# Fitting a nanobody to a Flavobacteriaceae 3-isopropylmalate dehydratase

How can a binder cover exposed aromatic rings without stranding the polar groups beside them? This site on 3-isopropylmalate dehydratase from Flavobacteriaceae poses that problem: its helices mix oily and charged side chains, next to a strand with backbone groups available for hydrogen bonding.

The target sequence, possibly one domain of the protein, is: MIQIKDKNGENVEVANLTQAIEQADYFRNFAHSDKLFEKFDRKRQAYWQDMYEKLVAISNLDVEQTKK

The starting nanobody is: QVQLVESGGGLVQAGGSLRLSCAASGNILTNYLAGWYRQTPGSQRELVATILRLSVFSAGNTNYVDSVKGRFTISGDNAKNTVYLQMSSLKPEDTAVYYCNLFLFDSSGRRTDAYWGQGTQVTVSS

Computed backbone of the complex, before any changes:
């Protein structure tokens, strides 16, 4: 179980790193087609971009350790 | 095959509270984006609040339109397959038909389905 501090400062538990990266990658790019929702979409995308970067950084640390 | 059943609308005086419910059939609320939208006659539908719940993460991600922040709370109860909108400190300008929207996602985050409710009237008297 991995714990990450999100963009809002809340601790979030992550059950599966690979799936979490996939979901964060999807939602950092997710947007409604209707421009009425642009403000909500950008705020959500920013949250998931931050989460994506943190998850990828953890994954890269695991890869570097296993290369040893 | 998910059906959305909305409830909790009605007439309330300014300053009052209501809780809207959006119950989903089928016991499959694990990865979803739910939203509450509202519309008055002659206007475009406005997104009010959203909650994104993904089973890999312990907590939902919520967003609100500025006009309802601090007054409205969106939440989900996965055991009941229900999404709620708790509305407090209601104002006459909150009067509208409120719609529930639900997107379902698979474990990879790809959208599998999208559903809308029929709407429930909220009327706030001054």
């Amino acid at each position: 179980m991995i714990q990450i501090k999100d963009k809002n400062g809340e601790n979030v538990e992550v059950a599966n790193l690979t799936q979490a990266i996939e979901q964060a990658d999807y939602f950092r790019n997710f947007a409604h087609s209707d421009k009425l929702f642009e403000k909500f979409d950008r705020k959500r995308q920013a949250y998931w971009q931050d989460m994506y970067e943190k998850l990828v950084a953890i994954s890269n640390l695991d890869v570097e350790q296993t290369k040893k | 095959q998910v059906q959305l059943v909305e409830s909790g609308g009605g007439l309330v005086q300014a300053g009052g509270s209501l809780r809207l419910s959006c119950a989903a059939s089928g016991n499959i609320l694990t990865n979803y984006l739910a939203g509450w939208y509202r519309q008055t006659p002659g206007s475009q539908r406005e997104l009010v609040a959203t909650i994104l719940r993904l089973s890999v993460f312990s907590a939902g991600n919520t967003n609100y339109v500025d006009s309802v922040k601090g007054r409205f709370t969106i939440s989900g109860d996965n055991a009941k397959n229900t999404v709620y909108l708790q509305m407090s400190s209601l104002k006459p300008e909150d009067t509208a038909v409120y719609y529930c929207n639900l997107f379902l996602f698979d474990s990879s985050g790809r959208r599998t389905d999208a559903y809308w409710g029929q709407g429930t009237q909220v009327t706030v008297s001054s």

None of these binders has been made or tested, and all structures and binding outcomes are computed. Numbering is sequential along each chain, with no antibody scheme. Each step changes the reference, the best design so far.

## Step 1: L33S

The binder's Leu33, in CDR1, rests against the target's Phe30 and Arg44. Changing it to serine is computed to be unfavorable. No reliable bound structure emerges, perhaps because serine is too short and polar to cover those side chains.

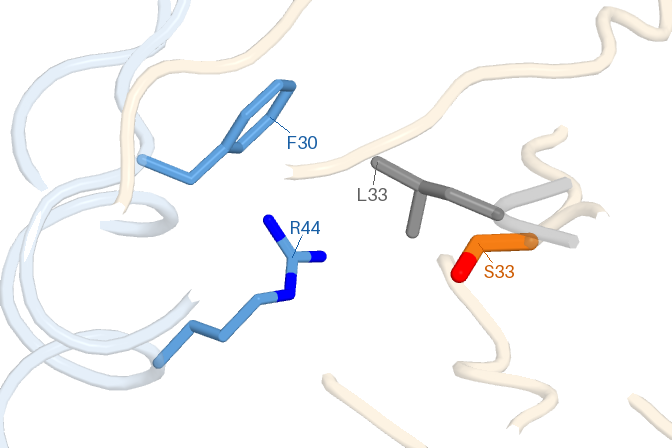
L33S, overlaid on the earlier pose near Phe30 and Arg44, with the old side chain gray, the new one orange and target residues blue. Dashes in these pictures mark polar contacts in a single prediction; the text goes by what most predictions agree on, which may be fewer bonds.

## Step 2: L52F, F57G and R111E

In CDR2, Leu52 contacts the target's Phe27 and Trp48, while Phe57 nestles among its Val12, Val14, Ala20, Trp48, Met51 and Leu55. Arg111 in CDR3 grazes the target's Tyr26. Together the changes give a predicted loss, and the pose becomes uncertain. Glycine probably leaves a hydrophobic pocket empty, though the other changes may contribute.

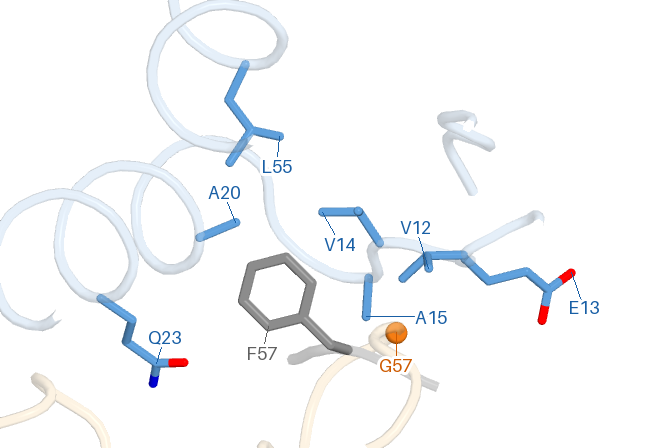
F57G, overlaid on the earlier pose near the target's Val12, Val14, Ala20 and Leu55.

## Step 3: V56H, F57I and D106H

Val56 pairs its backbone with the target's Ala15 and touches Asn16, Gln19 and Ala20. Phe57 fills its pocket, and Asp106 brushes the target's Gln23. The combination is computed to be about neutral, so the reference stays.

His56 keeps the backbone bond and leans on Gln19 and Gln23, Ile57 retains the pocket contacts except Leu55, and His106 has no lasting partner. Elsewhere, the binder's Asn31 gains a hydrogen bond to Gln23 while several framework contacts disappear, so the effects may cancel.

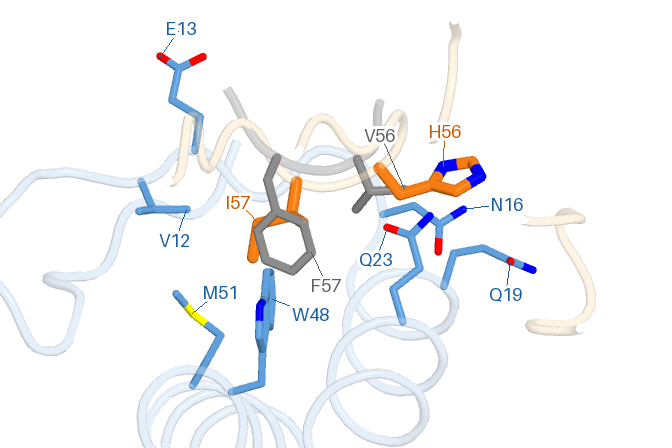
F57I and V56H with the target's Val12, Gln19, Gln23, Trp48 and Met51.

## Step 4: L54N and V56M

Leu54 in CDR2 lies against the target's Gln23, Phe27 and Trp48, and Val56 sits beside its Ala15. A predicted loss follows, with no dependable pose. An amide may be a poor neighbor for those aromatic rings, but methionine's share is unknown.

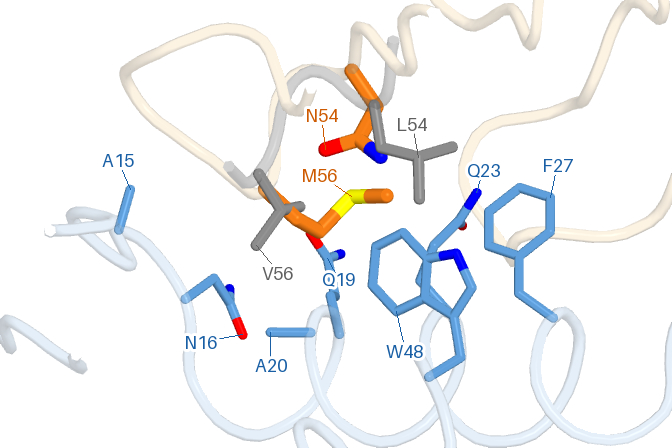
V56M and L54N with the target's Ala15, Gln23, Phe27 and Trp48.

## Step 5: N31D

Asn31 in CDR1 only skims the target's Gln23. Aspartate here is computed to be unfavorable and leaves the complex unresolved. The added charge may be costly to shield from water, but so light a contact explains little.

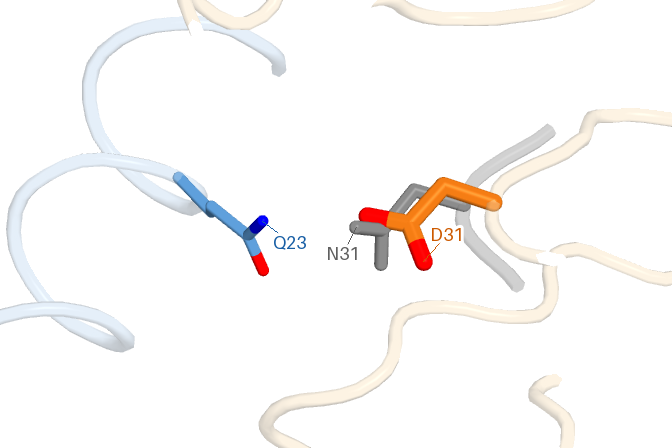
N31D beside the target's Gln23.

## Step 6: S58D and D106I

Ser58 in CDR2 hydrogen-bonds to the backbone of the target's Glu13, while Asp106 lies at the fringe of its Gln23. The pair brings a predicted loss and an unreliable pose. Repulsion between Asp58 and Glu13 is a plausible cause, though it is not isolated.

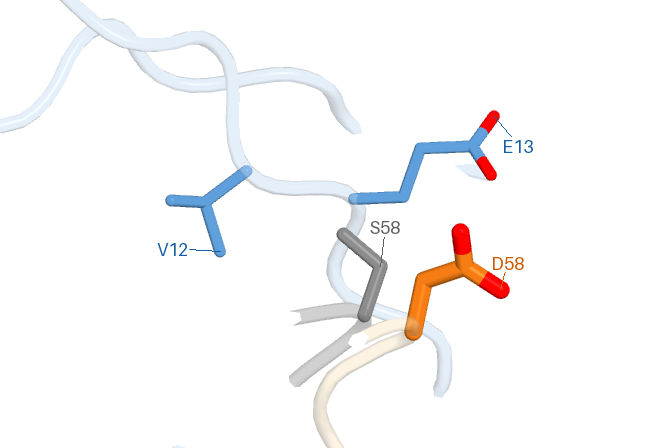
S58D with the target's Val12 and Glu13.

## Step 7: G109V

Gly109 in CDR3 makes only faint contact with the target's Gln23, Tyr26 and Phe27. Valine is computed to be strongly favorable, and this design becomes the reference.

Val109 presses against those same residues, probably burying aromatic surface that glycine leaves exposed. The binder's Thr50 also gains contact with the target's Phe40, and its Asn61 hydrogen-bonds to Trp48, while its Tyr37 loses a hydrogen bond to His32.

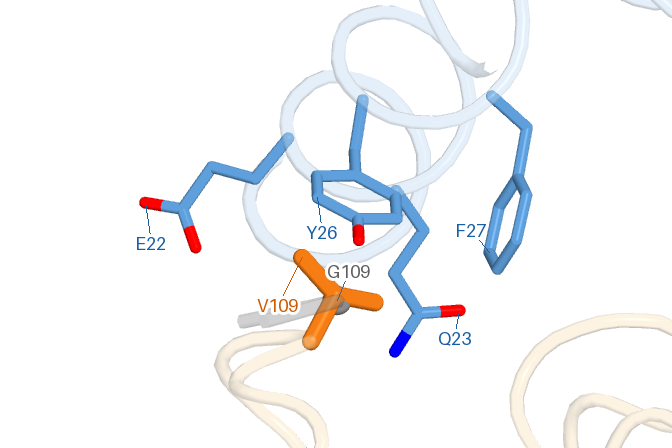
G109V with the target's Glu22, Gln23, Tyr26 and Phe27.

## Step 8: L54Y and S107D

Leu54 adjoins the target's Gln23, Phe27 and Trp48, and Ser107 in CDR3 makes a backbone hydrogen bond to that glutamine. The result is a large predicted loss, without a trustworthy pose. Either extra bulk or a new charge could disturb this meeting point of the two loops.

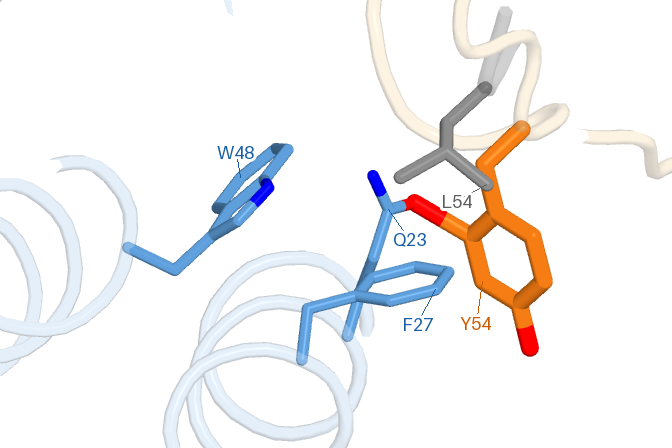
L54Y with the target's Gln23, Phe27 and Trp48.

## Step 9: L52V, L54A and F57W

Leu52 and Leu54 cover the target's Phe27 and Trp48, and Phe57 occupies the neighboring pocket. Changing all three is computed to be strongly unfavorable. The binder finds no clear placement, possibly because the shorter side chains leave gaps while tryptophan overfills the pocket.

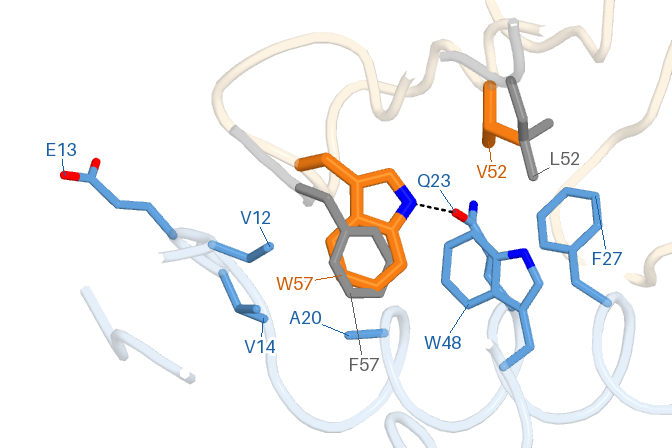
F57W and L52V with the target's Val12, Val14, Phe27 and Trp48.

## Step 10: T50M, V56F and S58Y

Thr50 touches the target's Phe40, while Val56 and Ser58 pair with its backbone at Ala15 and Glu13. A large predicted loss results, and no convincing complex forms. Every replacement is bigger, so crowding may disrupt the backbone pairing.

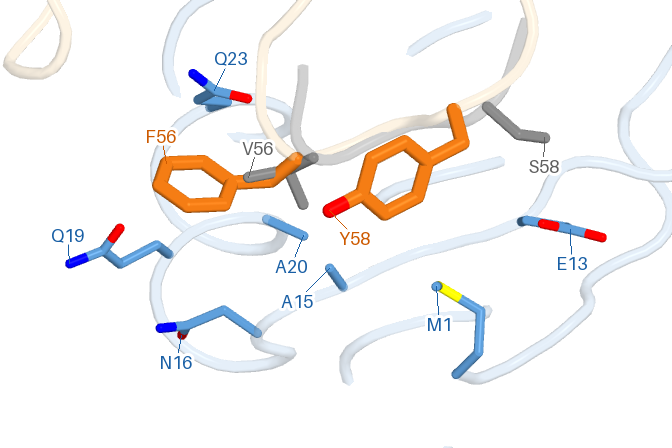
V56F and S58Y with the target's Glu13, Ala15, Asn16 and Gln19.

## Step 11: T50S, F57M and S107A

Thr50 meets the target's Phe40, Phe57 sits in its pocket, and Ser107 bonds to the target's Gln23. These changes are computed to be strongly unfavorable.

Ser50 still reaches Phe40, but Met57 keeps only Val14, Ala20 and Trp48, and Ala107 lacks the hydrogen bond. A less filled pocket and a looser CDR3 may both matter.

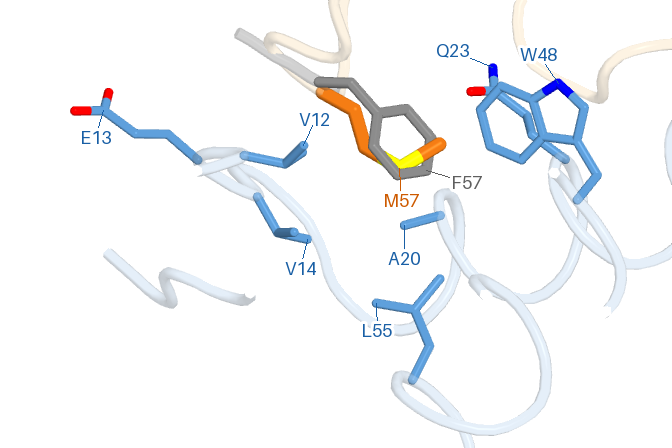
F57M with the target's Val12, Val14, Ala20, Trp48 and Leu55.

## Step 12: T50F, L54Q and V109T

Thr50 contacts the target's Phe40, while Leu54 and Val109 share its Gln23 and Phe27. The predicted loss is large, and the binding geometry is uncertain. Glutamine and threonine put polar groups against aromatic surface, a likely cost, though the bulk of Phe50 could also be responsible.

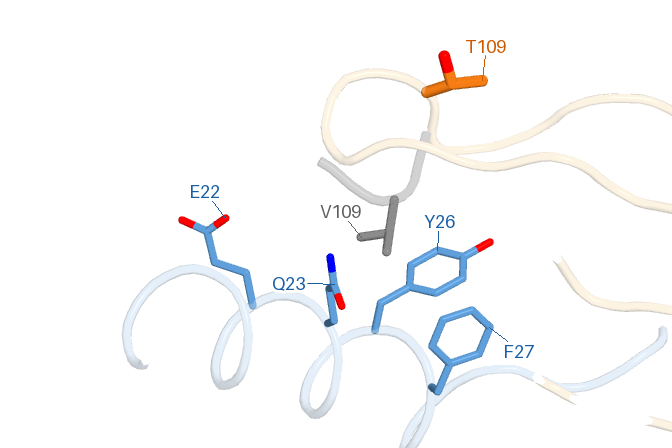
V109T, overlaid on the earlier pose near the target's Glu22, Gln23, Tyr26 and Phe27.

## Step 13: F103E and S108G

Neither Phe103 nor Ser108, both in CDR3, holds a lasting target contact in the reference. The pair yields a predicted gain and is carried forward.

Glu103 hydrogen-bonds to the target's His32, Gly108 brushes its Gln23, Tyr26 and Phe27, and the binder's Phe105 extends onto Phe30. A carboxylate suits histidine, and glycine may let the loop settle closer, but their contributions cannot be separated.

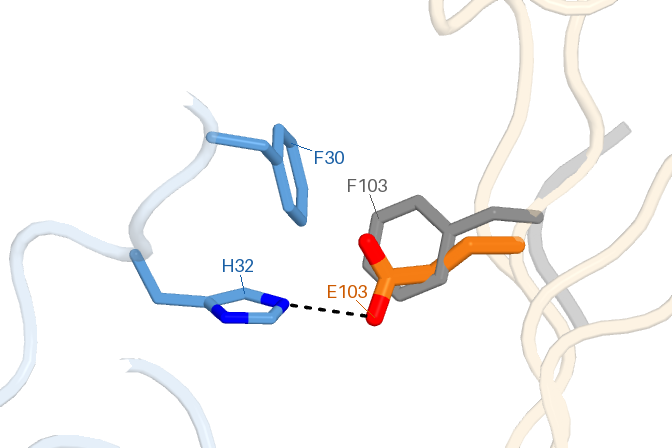
F103E with the target's Phe30 and His32.

## Step 14: S58H, A59F and E103W

Ser58 bonds to the target's Glu13 backbone, Ala59 grazes its Val12, and Glu103 bonds to its His32. This set is computed to be strongly unfavorable.

His58 touches Met1 and Glu13, Phe59 lies on Val12, Tyr47 and Trp48, and Trp103 rests on His32. The hydrogen bonds at positions 58 and 103 are gone, and the added packing apparently does not compensate.

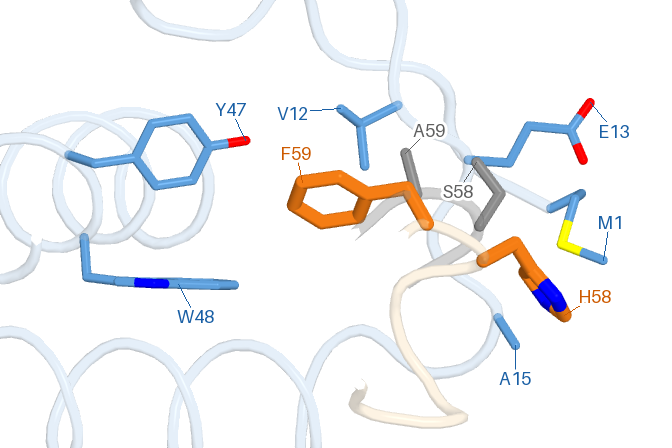
S58H and A59F with the target's Met1, Val12, Glu13, Tyr47 and Trp48.

## Step 15: L54Y

Leu54, lying against the target's Gln23, Phe27 and Trp48, now changes alone. Tyrosine produces a large predicted loss and no reliable pose, so it could suffice to explain step 8. Since the designs with asparagine, alanine or glutamine also fare poorly, this spot probably needs both leucine's size and its nonpolar character.

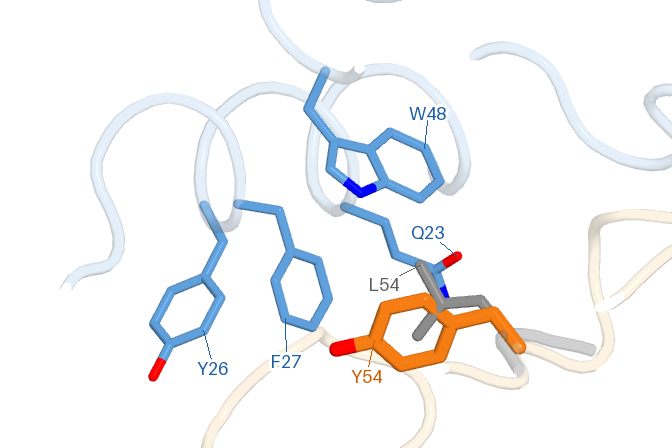
L54Y with the target's Gln23, Tyr26, Phe27 and Trp48.

## Step 16: I28N, S55A and D113G

Ile28 in CDR1, Ser55 in CDR2 and Asp113 in CDR3 all lack steady target contacts. The combination is computed to be favorable and becomes the reference.

The new residues have no steady partners either. In the binder's framework, however, Asn63 now touches the target's Lys43, and Tyr64 makes a backbone hydrogen bond to it. The effect may be indirect, as the contacts do not show how it arises.

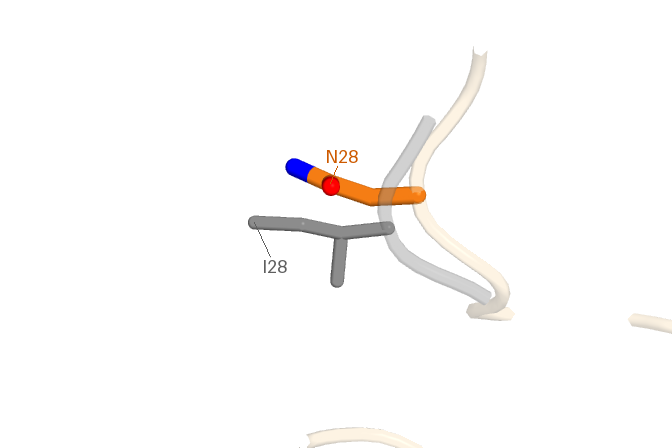
I28N, with no target residue close enough to be drawn.

## Step 17: L52F and R111W

Leu52 lies on the target's Phe27 and Trp48, and Arg111 skims its Tyr26, Phe30 and His32. Introducing both aromatic rings gives a large predicted loss.

Phe52 keeps its partners and adds Arg44, and Trp111 meets Phe30. Yet the binder's Asn61 loses its hold on Trp48, and its Val56 leaves Asn16, suggesting that the bulk shifts the interface.

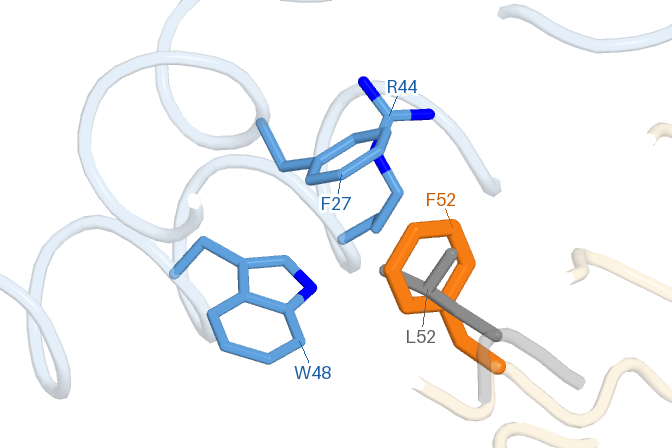
L52F with the target's Phe27, Arg44 and Trp48.

## Step 18: G108I

Gly108 lightly touches the target's Gln23, Tyr26 and Phe27. Isoleucine is computed to be unfavorable. Like the original serine, it makes no steady contact, and the binder's Val109 trades the target's Glu22 for Phe27. This turn may need glycine's backbone freedom.

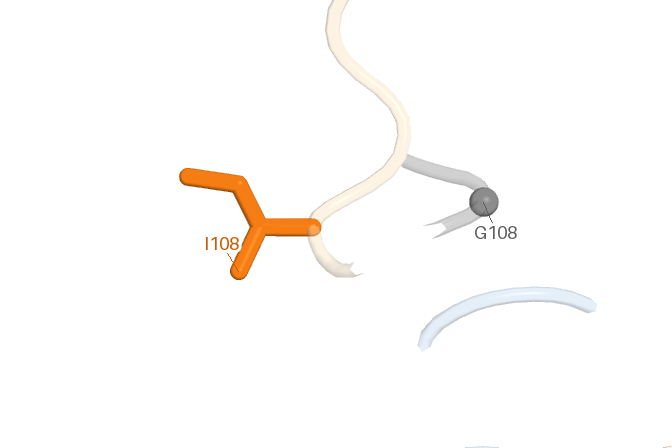
G108I, with the old binder overlaid on the new pose and no target residue close enough to be drawn.

## The resulting design

The best design comes from step 16 and carries I28N, S55A, F103E, S108G, G109V and D113G. It shows a large predicted gain over the start, with a confidently modelled interface.

Its sequence is: QVQLVESGGGLVQAGGSLRLSCAASGNNLTNYLAGWYRQTPGSQRELVATILRLAVFSAGNTNYVDSVKGRFTISGDNAKNTVYLQMSSLKPEDTAVYYCNLELFDSGVRRTGAYWGQGTQVTVSS

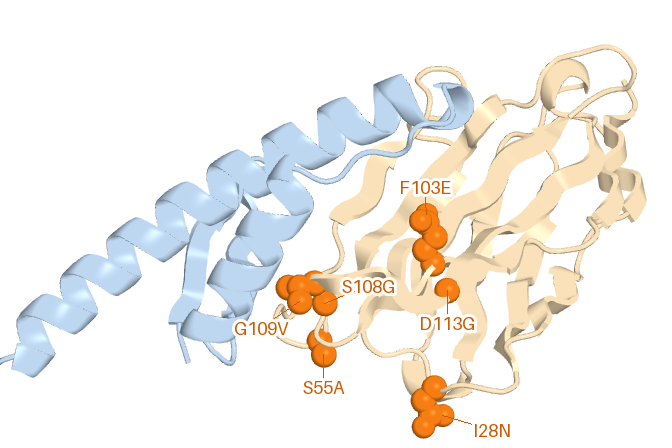
The final complex, with the target pale blue, the binder pale orange and side chains that differ from the start as orange spheres.

## What this target wants

The predictions favor closely fitted nonpolar side chains on the binder. Leu52 and Leu54 cover the target's Phe27 and Trp48, Leu33 rests on its Arg44, and Val109, the clearest single gain, meets its Glu22, Gln23 and Tyr26. Phe57 fills the pocket between strand and helices, where isoleucine appears tolerable in one combination.

They also favor keeping the surrounding hydrogen bonds: Val56 and Ser58 to the target's backbone, Ser107 to its Gln23, Asn61 to its Trp48 and Glu103 to its His32. Position 108 does best as glycine.

The clearest changes to avoid are serine at binder position 33, aspartate at 31, tyrosine at 54 and isoleucine at 108. The combined changes also caution against replacing Ser58, stripping the ring from 57 in favor of glycine or methionine, or adding bulk at 52. Larger side chains can add contacts and still bring a predicted loss when existing hydrogen bonds give way.